The target is the divalent cation tolerance protein from Cryptosporidium.

Target sequence: MADKVDEFDAILVYVTTSSQSEALLIAKTLVEQNLCACVNIIPEIRSIYSYDGKINDNIEVMLVIKSTQDLFPALEKNILELHSYEVPEIIATKIDFGHSKFINWIRETVKKE

Starting nanobody, numbered sequentially along its chain: QVQLVESGGGLVQTGGSLRLSCAASGRTSSISAMGWFRQAPGKEREFVSSIKFRRGRTFYANSVKGRFTISRDNAKNTVYLQMNSLKAEDTAVYYCAALTNPFGSALDENAYDYWGQGTQVTVSS

Modelled complex:
């Protein structure tokens, strides 16, 4: 039977930054505060998007953050305080399936409040 | 469609203070951040400080933290850089810049799309 609570469902949160140093600062801060269990940093992505009639083509860094659904508002708040973009990419999806010991580790590692 | 006019540069002795101003005009509602960059002779232009407009958050290069303060007068679309405890290594041309893309970094020189002509700051002993 389901042994997890929906509000504690594990999630992936994707965040892009303009540099490795910004990504490291955000990742370390979130992990140190137990707002997430783990952050993977993908050191180079190429972002292509349209804004104000122009195509932008930028090199960015991607963070893949493992946390729980109840912590998303706190994650978003802390990321916004650190992030150099006015409108940063902060998007999340639920982890529908995973190795149970790893998923449990995520839930046990993050803040319980 | 954004114009930037800098003022306040000049000659000052080590330990002294200067306040730079940058007035923005034109399509100012599109501004996400404004910042200051500087370029010493023979060196690459470097980030000094910036301020995001919506949240008012400020950023500083490590070399100026505690000595420089960026602020904004929302009513006049003017950004200031208060420079205290000036050192010889602060000698440079200081450029004001505006960033209009909200998905661009306030720390990244290449994200800024409008630039002033620069104002000289010279710190002498």
């Amino acid at each position: 039977m389901a042994d997890k609570v929906d509000e504690f469902d594990a999630i992936l949160v994707y965040v892009t930054t303009s540099s490795q140093s910004e990504a490291l600062l955000i990742a370390k801060t979130l992990v140190e505060q137990n707002l997430c269990a783990c952050v993977n940093i993908i050191p180079e992505i190429r972002s292509i998007y349209s804004y104000d009639g122009k195509i932008n083509d930028n090199i960015e860094v991607m963070l893949v953050i493992k946390s729980t659904q109840d912590l998303f508002p706190a994650l978003e708040k802390n990321i916004l305080e650190l992030h150099s973009y006015e409108v940063p990419e902060i998007i999340a999806t639920k982890i529908d399936f995973g190795h149970s010991k790893f998923i449990n580790w995520i839930r046990e590692t993050v803040k319980k409040e | 469609q954004v114009q930037l006019v800098e003022s306040g540069g000049g000659l000052v002795q080590t330990g002294g203070s200067l306040r730079l101003s940058c007035a923005a005009s034109g399509r100012t509602s599109s501004i996400s951040a404004m910042g200051w960059f500087r370029q010493a002779p023979g060196k690459e232009r470097e980030f000094v400080s910036s301020i995001k407009f919506r949240r008012g958050r400020t950023f500083y290069a490590n070399s100026v933290k505690g000595r420089f303060t960026i602020s904004r007068d929302n009513a006049k679309n003017t950004v200031y850089l208060q420079m205290n405890s000036l050192k010889a290594e602060d000698t440079a041309v200081y450029y004001c810049a505006a960033l209009t893309n909200p998905f661009g970094s306030a720390l990244d020189e290449n994200a800024y799309d409008y630039w002033g002509q620069g104002t000289q700051v010279t710190v002498s002993s």

None of these binders was made or tested, so every structure and binding effect is a computed prediction.

## Variant 1: R27→G

Q: The binder's R27, in CDR1, forms a salt bridge with target D52. Is R27→G predicted to be favourable or unfavourable for binding?

A: Neither; it looks neutral. Glycine makes no lasting contact with the target, which suggests that the salt bridge contributes little. R27 stays.

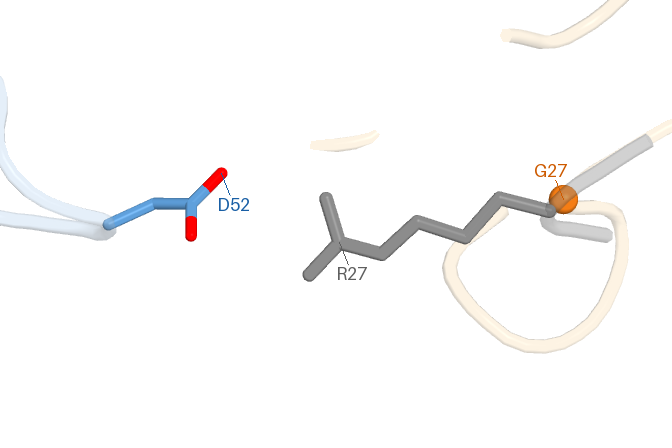
R27→G beside target D52, with the old side chain in gray, the new one in orange and target residues in blue. Each close-up shows one of several predicted models, with close polar atoms joined by dashes; the description keeps to bonds found in a majority of the models.

## Variant 2: G104→R

Q: The binder's G104, in CDR3, only grazes target S84, Y85 and E86. True or false: G104→R would boost predicted affinity?

A: True, predicted affinity goes up. Arginine rests against target N58, and binder K52 gains contact with target Y85 and E86. A long side chain probably reaches surface that glycine cannot. The swap is carried forward.

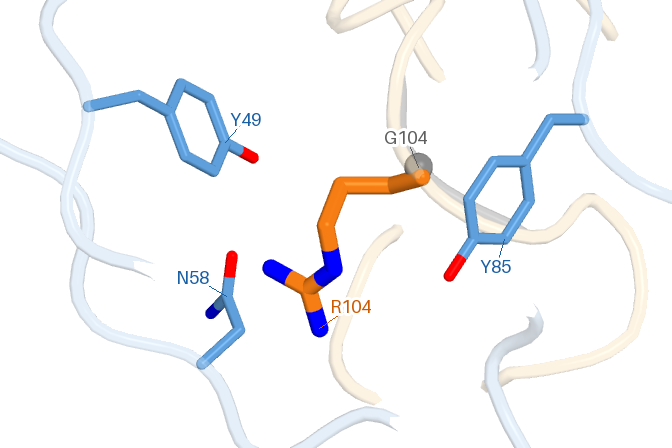
G104→R with target Y49, N58 and Y85.

## Variant 3: F53→V

Q: The binder's F53, in CDR2, hardly reaches target E86. Is complex formation predicted to be favoured or disfavoured by F53→V?

A: Neither; it appears unaffected. Valine is just as peripheral, so the ring seems dispensable, although the contacts of binder K52 and R54 shift. F53 stays.

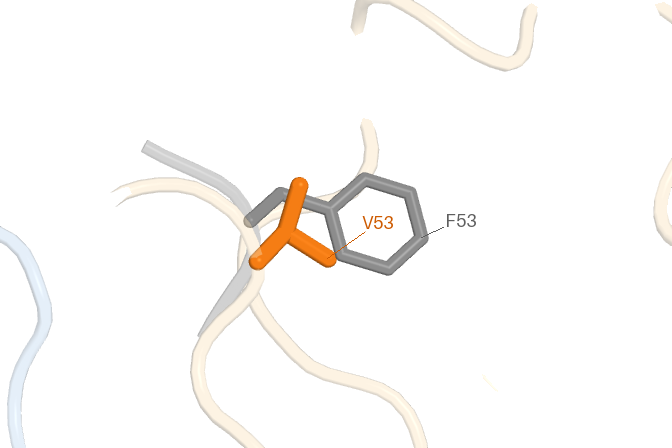
F53→V, with no target residue near enough to be drawn.

## Variant 4: N101→M

Q: The binder's N101, in CDR3, hydrogen-bonds to target Y49 and lies against Y51. I need a binder predicted to be at least as good as the best design so far. Does N101→M clear that bar?

A: No, it falls short. Methionine touches target Y49, Y51 and N56, but the hydrogen bond is gone. Binder F103 also parts from target Y49, and binder K52 from target Y85. Nonpolar bulk seems a poor substitute for a compact polar group, and N101 stays.

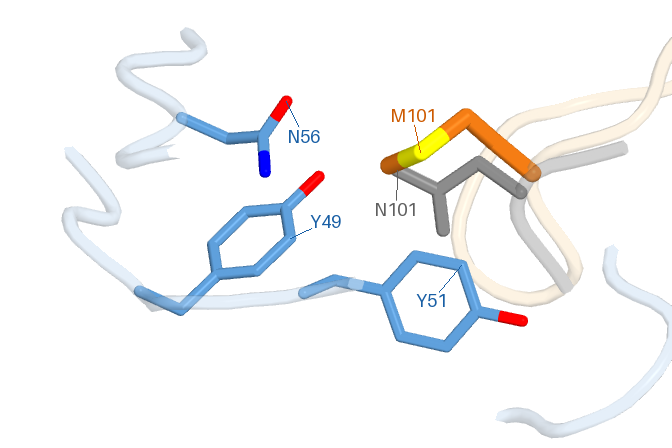
N101→M with target Y49, Y51 and N56.

## Variant 5: R104→K

Q: The binder's R104 rests against target N58. What is the verdict on R104→K?

A: Neutral, by prediction. Lysine hydrogen-bonds to target N56 instead. Either long, positively charged side chain can apparently find a partner along this target strand. R104 stays.

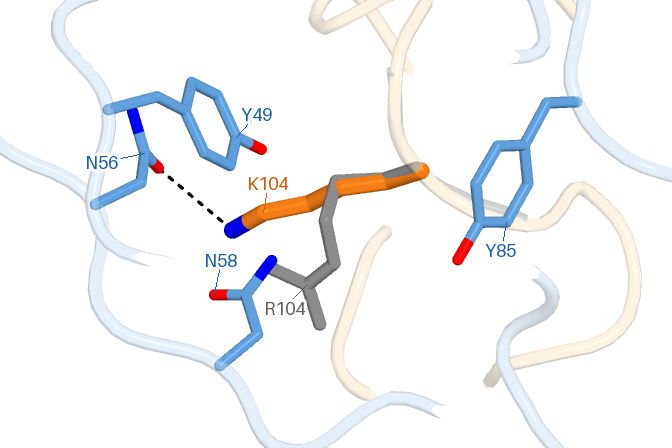
R104→K with target Y49, N56, N58 and Y85.

## Variant 6: A106→G

Q: The binder's A106, in CDR3, shares a backbone-to-backbone hydrogen bond with target S84. Is A106→G an improvement over the best design so far?

A: No, predicted binding is on par. Glycine only brushes target S84, and binder L107 loses touch with that serine, while binder K52 shifts to it from target Y85. These changes may be minor or may offset one another. A106 stays.

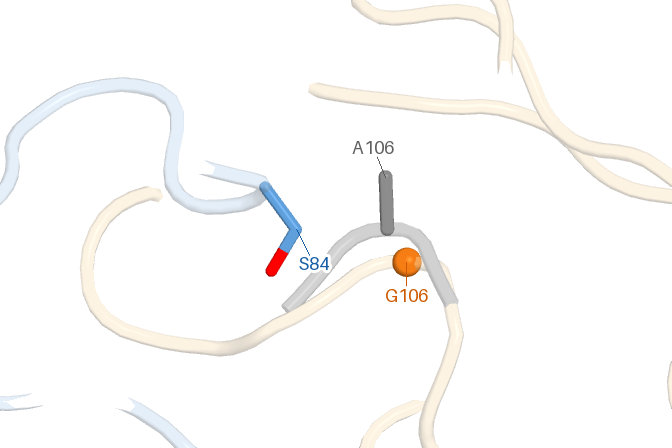
A106→G with target S84.

## Variant 7: F59→S

Q: The binder's F59, in CDR2, leans on target S84. Is F59→S favourable or unfavourable for predicted binding?

A: Neither; it looks neutral. Serine has no stable target contact, and binder K52 leaves target Y85, but binder F53 gains a backbone hydrogen bond to target E86. The ring's contact seems modest or easily replaced. F59 stays.

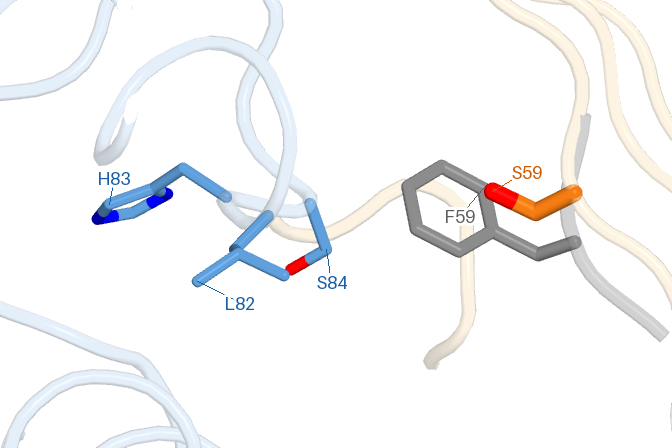
F59→S with target L82, H83 and S84.

## Variant 8: N101→F

Q: The binder's N101 has a hydrogen bond to target Y49 and touches Y51. True or false: N101→F would raise affinity?

A: False; predicted affinity drops sharply. Phenylalanine touches target Y51 but loses the bond to Y49, and binder K52 slips off target Y85. As with methionine, the missing polar group probably matters, and a rigid ring may be harder still to accommodate. N101 stays.

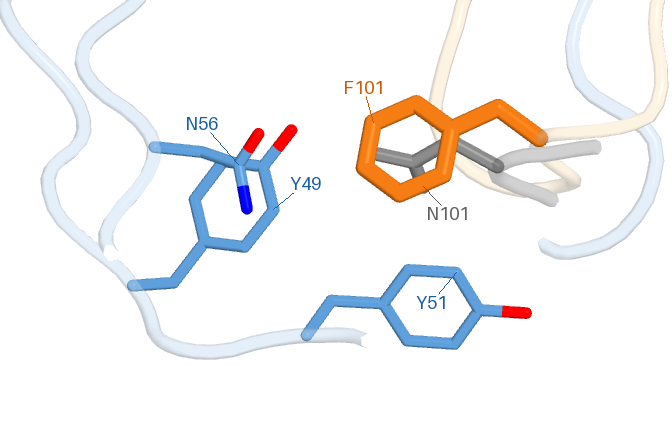
N101→F with target Y49, Y51 and N56.

## Variant 9: T100→S

Q: The binder's T100, in CDR3, hydrogen-bonds through its backbone to target Y51. Does T100→S favour or disfavour complex formation?

A: Neither; modelled formation is about the same. Serine keeps the backbone bond, which evidently has little need of threonine's extra methyl group. T100 stays.

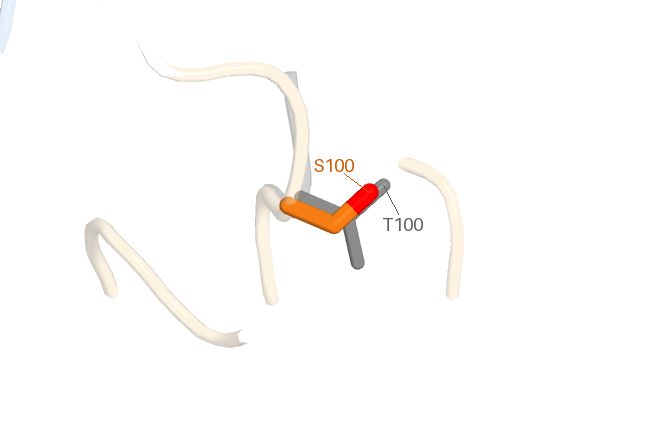
T100→S, with no target residue close enough to appear.

## Variant 10: S105→Y

Q: The binder's S105, in CDR3, hydrogen-bonds to target S18 and S84 and nestles against Y85. I need to at least match the best design so far. Does S105→Y manage that?

A: No, it is predicted to fall far short. The variant cannot be placed reliably on the target, so its contacts are unknown. Tyrosine may simply be too large for the space serine occupies. S105 stays.

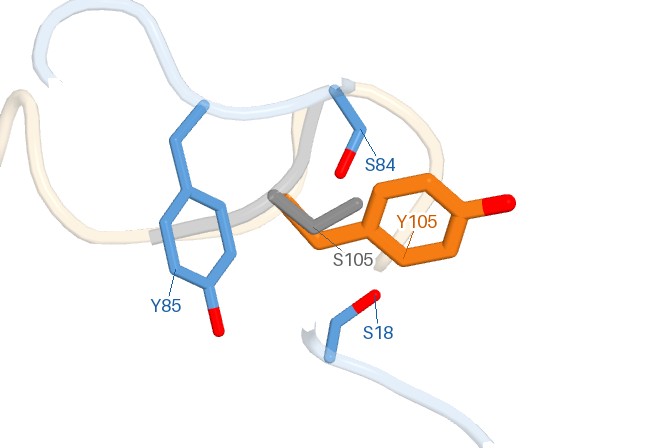
S105→Y with target S18, S84 and Y85.

## Variant 11: R57→N

Q: The binder's R57, in CDR2, hydrogen-bonds to the backbone of target E81. What is the verdict on R57→N?

A: Beneficial for predicted binding. Asparagine keeps that bond, while binder K52 loses contact with target Y85 and binder R54 loses its backbone bond to target E86. The contacts do not explain the gain, though a shorter side chain may give up less freedom in making the same bond. The swap is carried forward alongside G104→R.

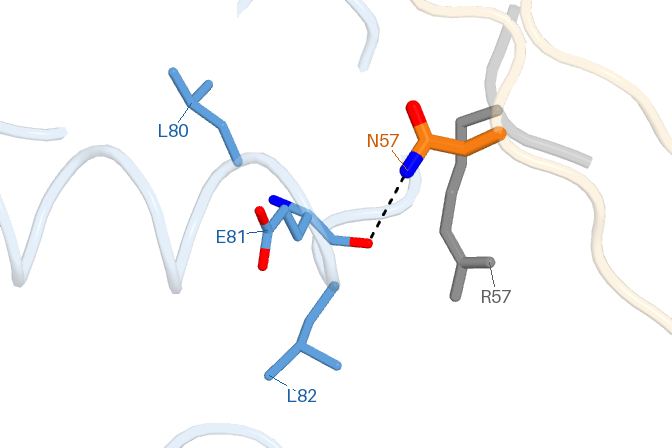
R57→N with target L80, E81 and L82.

## Variant 12: R54→K

Q: The binder's R54, in CDR2, lies against target E86. Does R54→K improve on the best design so far?

A: No, it is expected to bind about equally well. Lysine keeps both the contact and the positive charge beside the acidic target E86, which probably makes the two interchangeable. R54 stays.

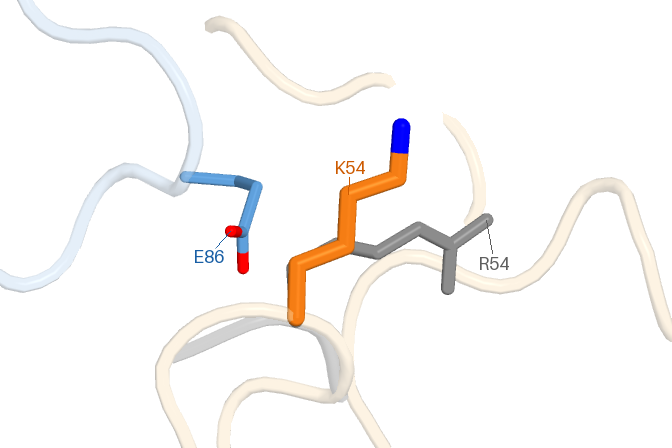
R54→K with target E86.

## Variant 13: K52→L

Q: The binder's K52, in CDR2, hydrogen-bonds to the backbone of target H83 and Y85 and touches S84. Is K52→L favourable or unfavourable for binding?

A: Favourable, by prediction. Leucine settles against target S84, Y85 and E86. Binder R55 takes over the bonds to the backbone of target H83 and Y85, and binder R54 regains its backbone bond to target E86. The likely benefit is that leucine adds nonpolar packing while a neighbour satisfies the target loop's polar groups. The swap is carried forward with G104→R and R57→N.

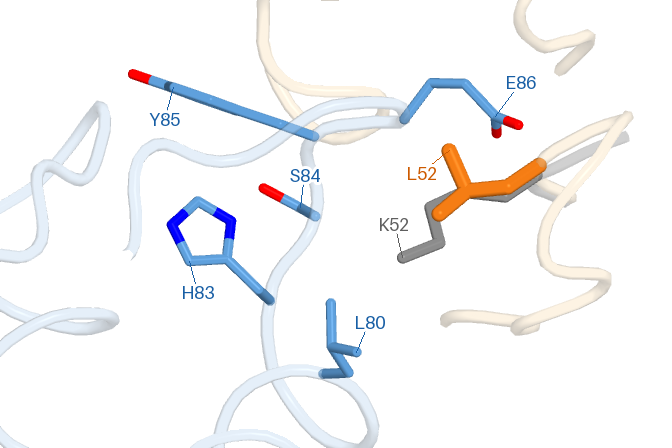
K52→L with target L80, H83, S84, Y85 and E86.

## Variant 14: S105→V

Q: The binder's S105 still bonds to target S18 and S84 and touches Y85. True or false: S105→V would strengthen binding?

A: False; computed affinity falls steeply. Valine contacts target S18 and Y85 without hydrogen bonding, and binder L52 loses target S84. Its branched, nonpolar side chain probably crowds a tight, polar site. S105 stays.

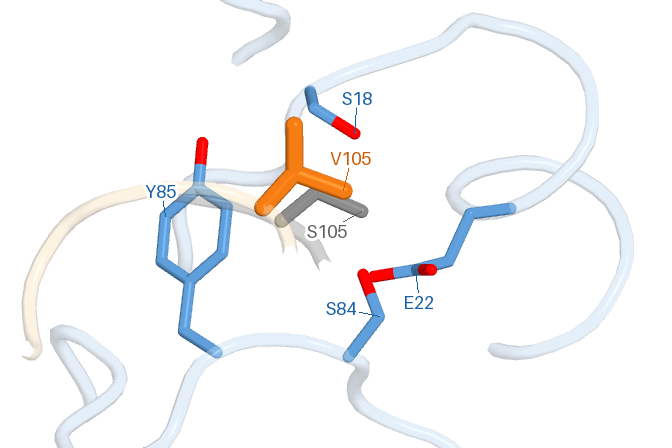
S105→V with target S18, E22, S84 and Y85.

## Variant 15: S105→N

Q: An amide replaces the hydroxyl of binder S105, which sits by target Y85 and bonds to S18 and S84. Is complex formation favoured or disfavoured by S105→N?

A: Disfavoured, in the prediction. Asparagine keeps the hydrogen bonds and presses against target S18 and Y85, yet binder L52 and L107 both lose target S84. Polarity appears insufficient, perhaps because the extra bulk nudges neighbours away. S105 stays.

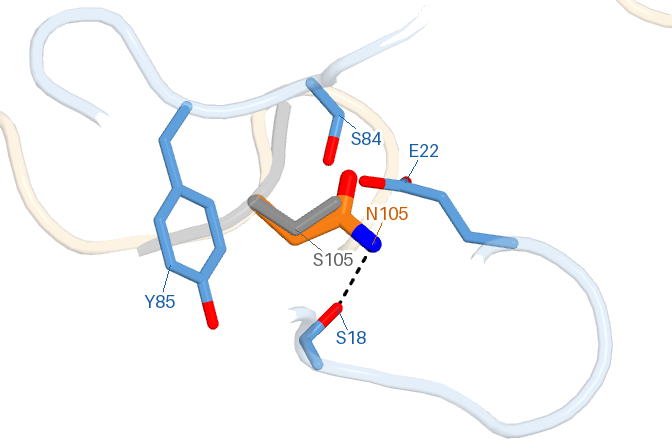
S105→N with target S18, E22, S84 and Y85.

## Variant 16: S105→G

Q: S105→G removes the binder side chain that meets target S18, S84 and Y85. I need something no worse than the best design so far. Does this variant qualify?

A: Yes, it is predicted to match it. Glycine only skims those residues, and binder L107 loses target S84. Since glycine does without the hydrogen bonds while asparagine keeps them and fares worse, small size seems to matter most. S105 stays.

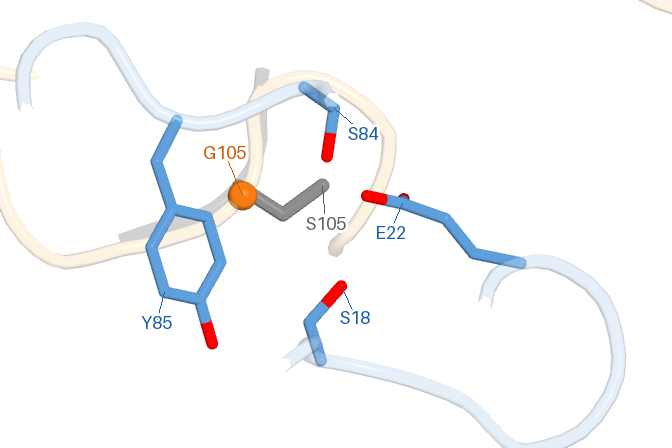
S105→G with target S18, E22, S84 and Y85.

## Variant 17: S105→I

Q: The binder's S105 lies against target Y85, hydrogen-bonded to S18 and S84. What is the verdict on S105→I?

A: Strongly detrimental to predicted binding. Isoleucine touches the same residues without the hydrogen bonds. Binder L52 loses target S84 and binder R55 loses its backbone bond to target E86, although binder N101 gains a bond to target N56. As with valine, branched bulk probably distorts the fit. S105 stays.

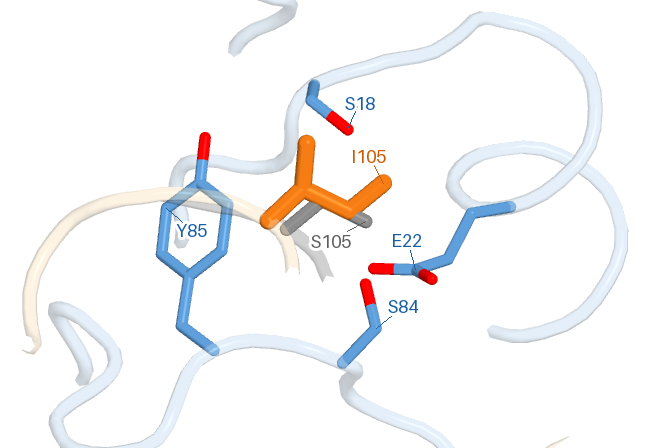
S105→I with target S18, E22, S84 and Y85.

## Variant 18: N57→D

Q: The binder's N57 now hydrogen-bonds to the backbone of target L80 and E81. Is N57→D an improvement over the best design so far?

A: No, it is a predicted step backward. Aspartate scarcely reaches target L80, and binder R55 trades its bond to the backbone of target E86 for simple contact. Unlike asparagine and arginine, aspartate cannot donate a side-chain hydrogen bond to backbone carbonyls, which likely explains the loss. Target E81 may also repel its charge. N57 stays.

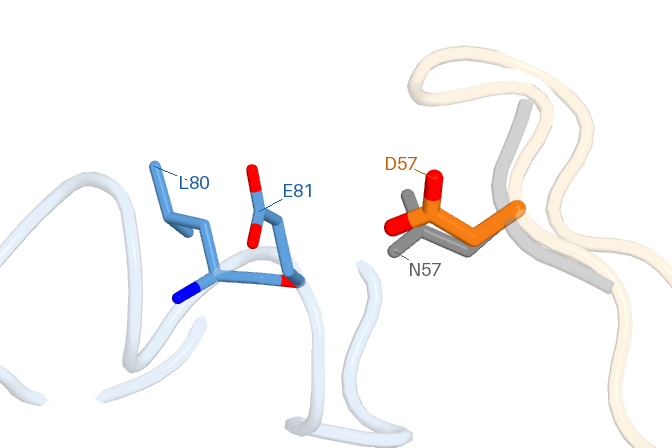
N57→D with target L80 and E81.

## Variant 19: R54→K

Q: With L52 in place, the binder's R54 both touches target E86 and bonds to it through its own backbone. Is R54→K favourable or unfavourable in this setting?

A: Neither; the prediction is again neutral. Lysine preserves both interactions, so arginine's guanidinium group seems unnecessary. R54 stays.

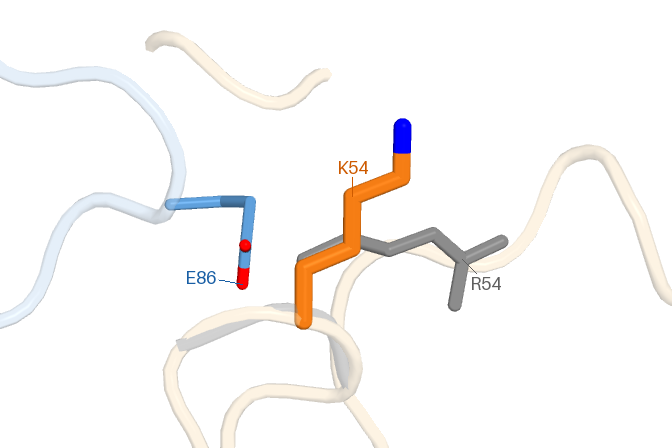
R54→K beside target E86.

## The best design overall

The best design carries K52→L/R57→N/G104→R. It is predicted to bind far better than the starting nanobody, and its interface is modelled with confidence.

Final sequence: QVQLVESGGGLVQTGGSLRLSCAASGRTSSISAMGWFRQAPGKEREFVSSILFRRGNTFYANSVKGRFTISRDNAKNTVYLQMNSLKAEDTAVYYCAALTNPFRSALDENAYDYWGQGTQVTVSS

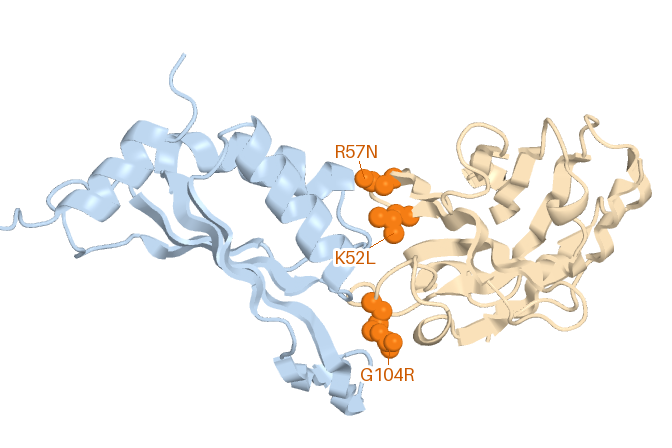
The whole final complex, with the target in pale blue, the binder in pale orange and the side chains that differ from the start as orange spheres.

## What this target wants

The predictions favour a binder that grips the target's H83–V87 loop with CDR2 and CDR3, largely through the loop's backbone. Binder P102 pairs its backbone with target E86 and V87, and binder F103 lies against target Y49, Y51 and V87. Both look central, though neither was swapped.

Elsewhere in CDR3, the predictions favour asparagine at 101, bonded to target Y49, and a long, positive side chain at 104, where arginine or lysine reaches target N58 or N56. Position 105 calls for something very small, serine or glycine.

In CDR2, they favour leucine over lysine at 52, with binder R55 supplying hydrogen bonds to the target backbone. Position 57 does best with a short hydrogen-bond donor, asparagine, facing target L80 and E81.

Binder positions 27, 53, 54, 59, 100 and 106 each tolerate the replacement tried. The swaps to avoid, by these predictions, are large nonpolar residues at 101, aspartate at 57 and side chains bigger than serine at 105, especially valine, isoleucine and tyrosine.